The target, the bacterial growth inhibitor PemK, had the sequence: MRRGDLVTISLPGDFGKPRPALVIQSDQFIETATVSVLLMTGTLVDAPLIRMDIVPDTDNGLRKPSQIMVDKVMTVRRDKVGEAFGRLDDKTMVSVNRALALFLGFG

The starting design, a 70-residue minibinder, had the sequence: QSPAVRLFKGLAETILDLLETGKIRKRKDMETAARQFASVMRRLEALGEGAAVREYRRRFNRELRAFLAQ

The site on PemK comprised a loop running from D46 to L49, a helix carrying R98 and L102, and the tail that ends the chain at G107. In the starting design, the binder's first helix laid L11, T14 and I15 against the target helix, and its connecting loop met target D46 through R25 and K26. Its second helix reached from target L49 to the tail, where binder S39 and R43 formed hydrogen bonds to the backbone of G107. All structures and binding outcomes described here were computed rather than measured.

## Variant 1: F8Q

The predicted interface after the swap F8Q was more stable than that of the starting design. In the binder's first helix, F8 had rested against target G107. Glutamine kept that contact and added a hydrogen bond to the backbone of target F106. An amide can pair with exposed backbone as a phenyl ring cannot, which probably explained the gain. F8Q was carried forward.

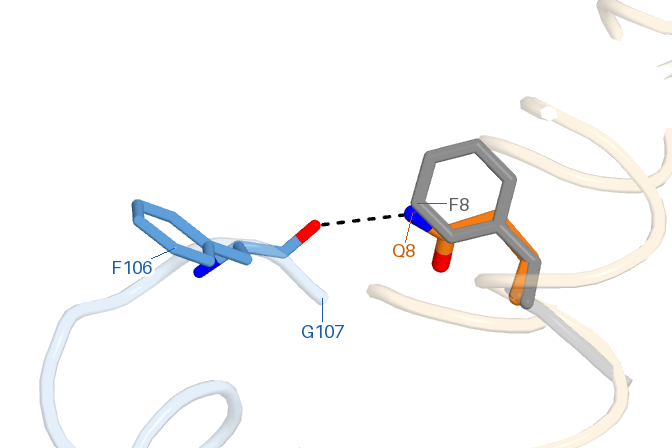
The swap F8Q beside target F106 and G107, with the old side chain in gray, the new one in orange and the target's residues in blue. Here and below, any dashes link polar atoms that lie close in one sampled model; only those that persist from model to model count as bonds in the text.

## Variant 2: Q36L

Carrying Q36L, the binder was predicted to bind less well than the best design so far. Q36, in the second helix, had lain against target L102, whereas leucine touched target L49 instead. The swap thus traded one hydrophobic neighbor for another, and the new contact may not have repaid the loss of the old. It was not kept at this step.

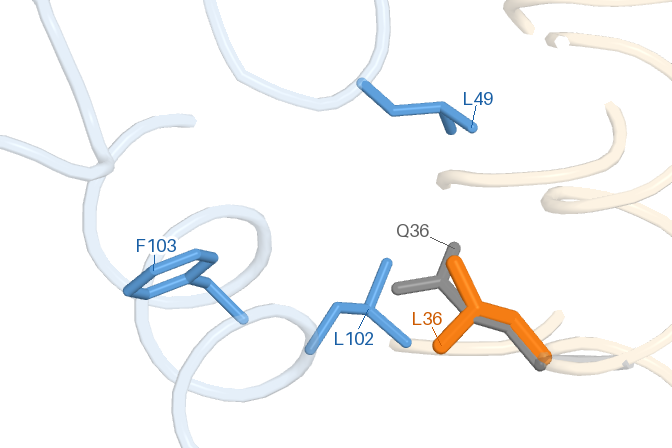
The swap Q36L with target L49, L102 and F103.

## Variant 3: K26E and T32Y

On this prediction, K26E with T32Y would make binding far weaker. In the binder's loop, K26 had leaned on target D46 and hydrogen-bonded to its backbone, while T32 in the second helix had touched target L49. The variant could not be placed reliably on the target, so its contacts were unknown. Glutamate may have been repelled by D46, or tyrosine may have been too large beside L49, but the effects could not be separated. Both swaps were dropped.

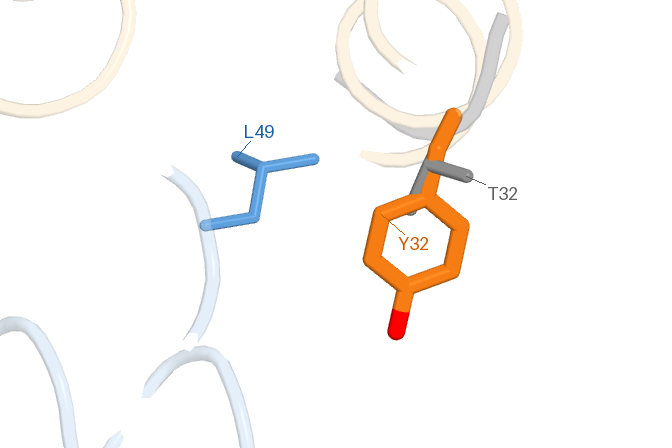
The swap T32Y next to target L49.

## Variant 4: I15R and Q36R

Together, I15R and Q36R pushed predicted binding sharply downward. I15 and Q36 had approached target L102 from the first and second helices, and no trustworthy arrangement of the complex emerged once they were replaced. Long, charged side chains would plausibly be costly to bury around a leucine, although neither swap could be blamed individually. The pair was discarded.

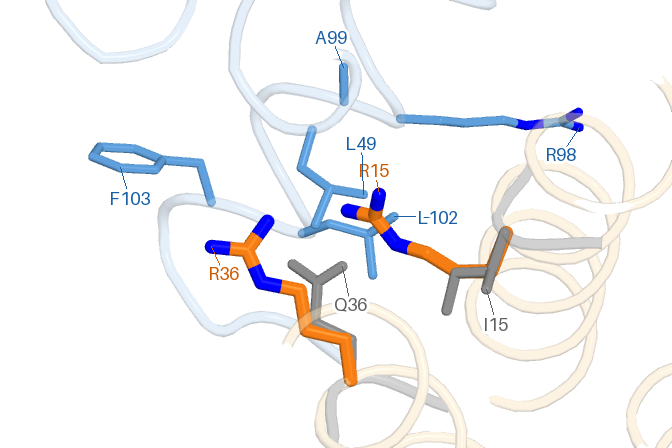
The swaps I15R and Q36R, laid onto the earlier design's pose, with target L49, R98, A99, L102 and F103.

## Variant 5: Q8D

With Q8D, the modelled binder held the target much less firmly. Aspartate still touched target G107 but lacked glutamine's hydrogen bond to the F106 backbone. In the second helix, binder S39 also lost its hydrogen bond to G107, and V40 its contact there. Aspartate is shorter than glutamine and cannot donate a side-chain hydrogen bond, and its charge may have been unwelcome near the carboxyl end of the target chain. Q8 stayed.

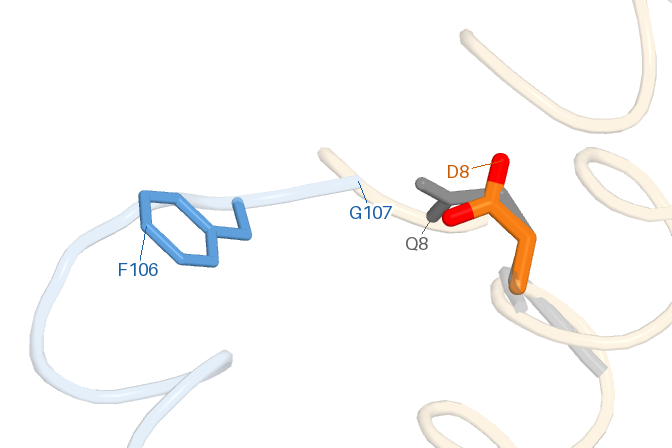
The swap Q8D near target F106 and G107.

## Variant 6: T32L

The computed interface after T32L was far less stable. Leucine met target L49 just as threonine had, and binder L18 gained a contact with target P48. The losses lay at the target's tail, where the hydrogen bonds from binder Q8 and S39 and the contact from V40 disappeared. A larger residue at position 32 may have tilted the binder toward the target's loop and away from its tail. T32 was retained.

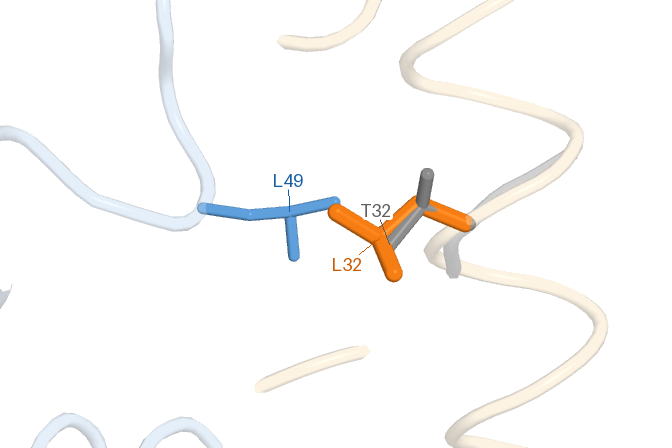
The swap T32L beside target L49.

## Variant 7: I24Y

Carrying I24Y, the binder was severely impaired in predicted binding relative to the best design so far. I24, in the binder's loop, had only grazed target P48 and L49. The tyrosine variant had no dependable bound structure, so contacts could not explain the result. One possibility was that a light contact left too little room for an aromatic ring. The swap was rejected.

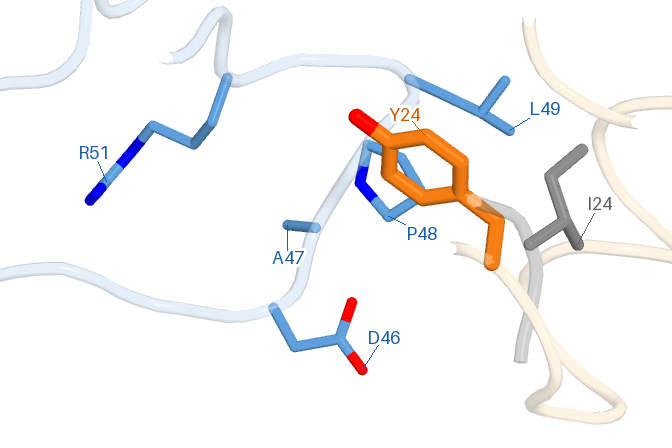
The swap I24Y, superimposed on the earlier design's pose, with target D46, A47, P48, L49 and R51.

## Variant 8: Q8Y

The prediction was that Q8Y would make binding weaker. Tyrosine lay against target G107 but gave up the hydrogen bond to the F106 backbone, leaving much the same contact as the original phenylalanine. Of the residues tried at binder position 8, only glutamine made that bond, which suggested that the reach and geometry of its amide mattered more than polarity alone. Q8 again stayed.

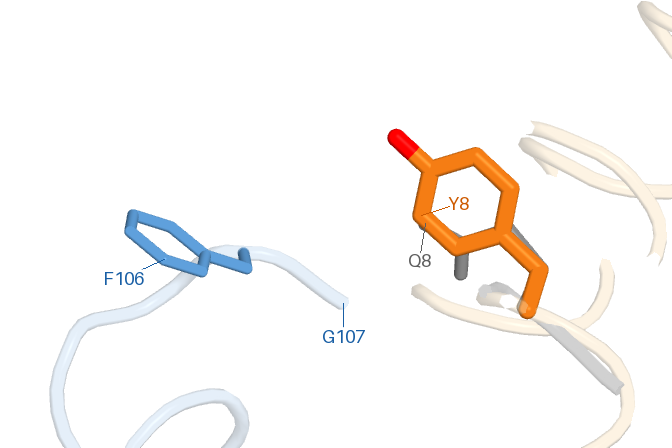
The swap Q8Y with target F106 and G107.

## Variant 9: I15W

The swap I15W drove computed binding steeply downward. Isoleucine had fitted against target L102 from the first helix, but with tryptophan the binder's placement became uncertain. Since both residues are hydrophobic, size or shape was the likelier difficulty, with the broad indole perhaps unable to fit between the helices. I15 was kept.

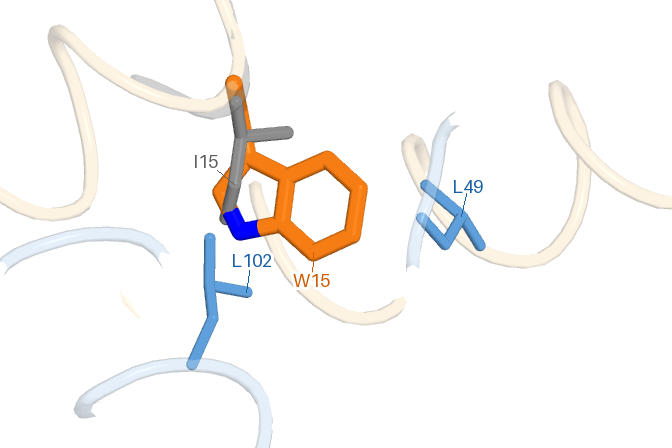
The swap I15W near target L49 and L102.

## Variant 10: L7F and Q36L

With L7F and Q36L, the binder was predicted to hold the target more firmly. Near the start of the first helix, L7 had scarcely reached target F106, whereas phenylalanine settled against both A101 and F106. At binder position 36, leucine now preserved glutamine's contact with target L102 while adding L49. Binder I24 also closed onto target P48 and L49.

Q36L alone had been unfavorable in the same background in variant 2, so L7F made the difference between the two variants. The larger ring may have seated the binder so that L36 could bridge the target's loop and helix. Because L7F was never tried alone, whether L36 itself helped remained open. Both swaps were carried forward.

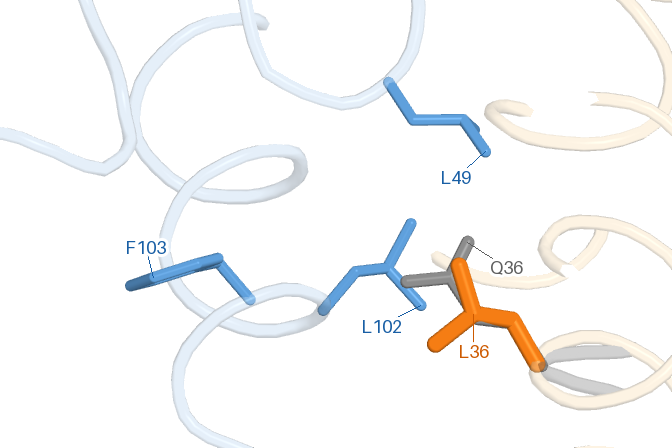
The swap Q36L among target L49, L102 and F103.

## Variant 11: T14Y

The modelled interface after T14Y was more stable. T14, in the first helix, had touched target R98 and L102. Tyrosine kept both and extended along the target helix to S95 and A99. Its flat ring probably covered surface beyond threonine's reach, helped by the small size of A99 and the nonpolar stem of R98. T14Y joined the best design so far.

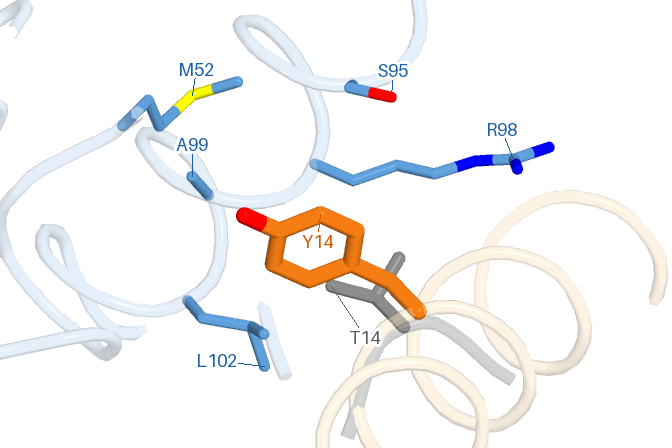
The swap T14Y with target M52, S95, R98, A99 and L102.

## Variant 12: R43K

Carrying R43K, the binder was essentially unchanged in predicted binding. In the best design so far, R43 of the second helix hydrogen-bonded to the backbones of target G105 and G107. Lysine lost the bond to G105 but still bonded to and rested on G107. A positively charged donor near the end of the target chain therefore seemed sufficient. With no clear gain, R43 remained.

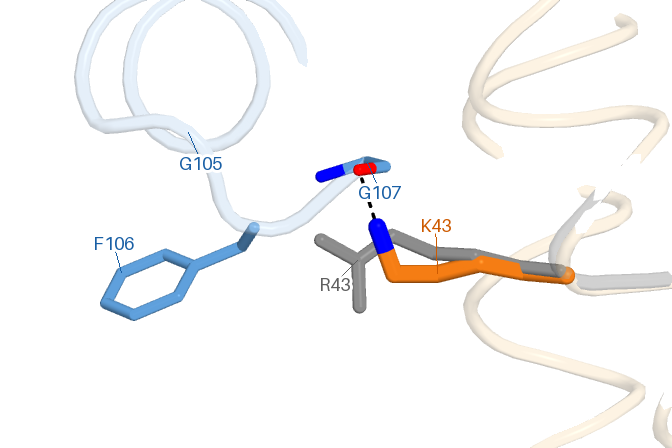
The swap R43K beside target G105, F106 and G107.

## Variant 13: L18E and S39R

On this prediction, L18E with S39R would weaken binding. L18, in the first helix, had brushed target P48 and L49, while glutamate lay against L49 and hydrogen-bonded to its backbone. In the second helix, S39 had bonded to the backbone of target G107, while arginine bonded along G105, F106 and G107 and pressed against G105. Binder F7 also gained a contact with G107.

Against these additions, binder Q8 lost its hydrogen bond to target F106, L36 left L49, and V40 left G107. The new polar contacts may have displaced interactions that were worth more, though the cost could not be assigned to either swap. Neither was kept.

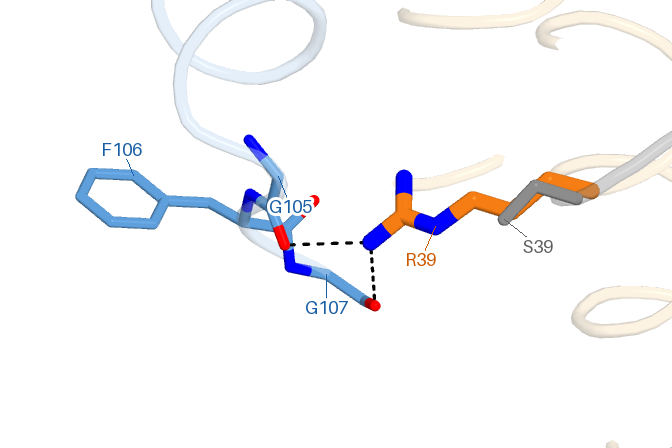
The swap S39R with target G105, F106 and G107.

## Variant 14: G10Y

The swap G10Y pushed expected binding far downward. G10, in the first helix, had made only glancing contact with target R98. Tyrosine lay against target V94 and R98 and hydrogen-bonded to the V94 backbone, but binder F7 parted from target A101, and binder D29 from target P48. These changes did not readily explain so large a fall. A bulky residue in place of glycine may have wedged the helices apart. G10 was retained.

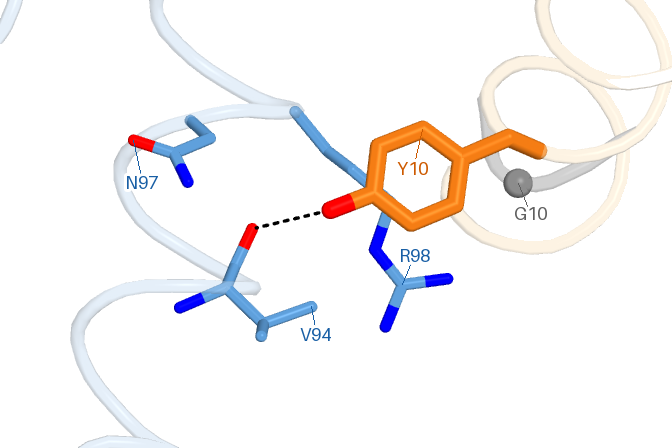
The swap G10Y near target V94, N97 and R98.

## Variant 15: L18V and R25P

With L18V and R25P, the modelled binder held the target far less firmly. Valine made fuller contact with target P48 than L18 had. In the binder's loop, proline touched target D46 and P48 but could not replace the salt bridge from R25 to D46. Binder K26 and Q8 lost their hydrogen bonds to the target backbone and I24 lost target L49, although F7 gained target G107.

Proline both removes a charge and constrains the backbone, so it plausibly disturbed the loop, but a contribution from L18V could not be excluded. Both swaps were dropped.

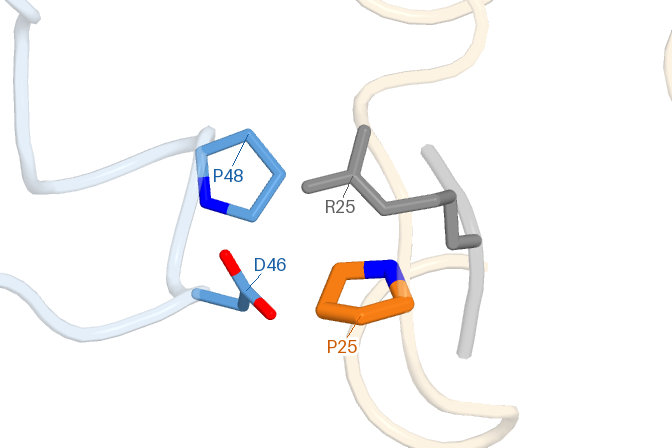
The swap R25P next to target D46 and P48.

## Variant 16: F7M and R43K

The predicted interface after F7M and R43K was about as stable as before. In the first helix, methionine kept phenylalanine's contact with target F106 but not with A101. Lysine again held target G107 and released G105. As R43K alone had made little difference, methionine appeared to be an adequate substitute at position 7, and the A101 contact dispensable. The best design so far was left unchanged.

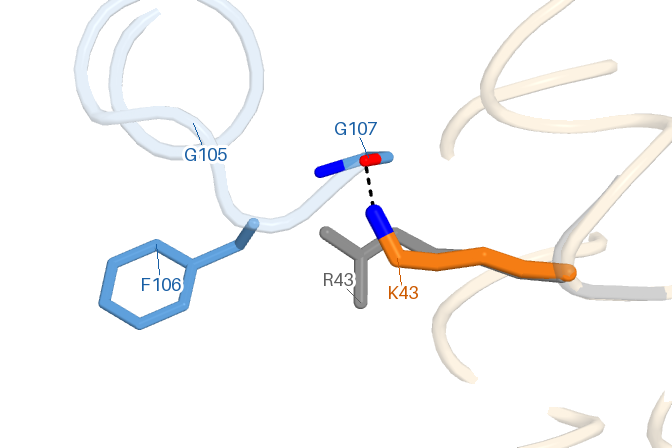
The swap R43K alongside target G105, F106 and G107.

## The final design

The best design overall was variant 11, which carried L7F, F8Q, T14Y and Q36L. It was predicted to bind far better than the starting design, and its interface was modelled with confidence.

Its sequence was: QSPAVRFQKGLAEYILDLLETGKIRKRKDMETAARLFASVMRRLEALGEGAAVREYRRRFNRELRAFLAQ

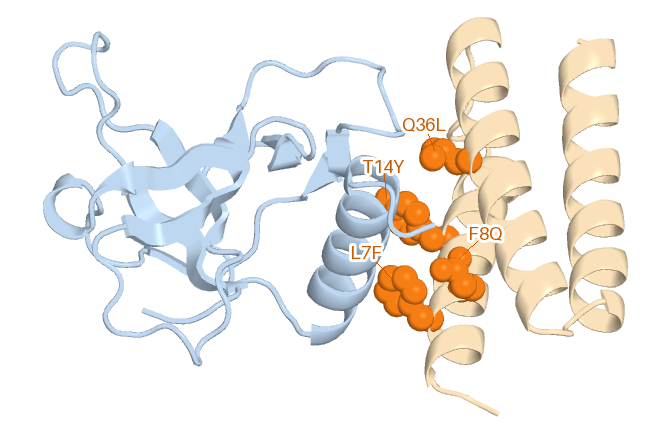
The whole final complex, with the target in pale blue, the binder in pale orange and the side chains that differ from the start as orange spheres.

## What PemK wants from a binder

Along the target helix and the neighboring F106, the predictions favored broad hydrophobic cover. This came from phenylalanine or methionine at binder position 7, tyrosine at 14, and L11 and I15 around target L102. Leucine at 36 bridged target L49 and L102 in the company of F7, but was unfavorable with L7.

At the target's tail, they favored hydrogen-bond donors matched to the exposed backbone: glutamine at binder position 8, serine at 39, and arginine or lysine at 43, with V40 resting on target G107. At the target's loop, the favored design kept the basic R25 and K26 against target D46, I24 against P48 and L49, and the small T32 beside L49.

The predictions argued against aromatic or acidic residues at binder position 8, and against added bulk at 10, 15, 24 and 32. Less certainly, because the swaps came in pairs, they disfavored arginine at 15, 36 or 39, glutamate at 18 or 26, and valine at 18 with proline at 25. Overall, they favored new contacts that left the existing hold on the target's loop, helix and tail intact.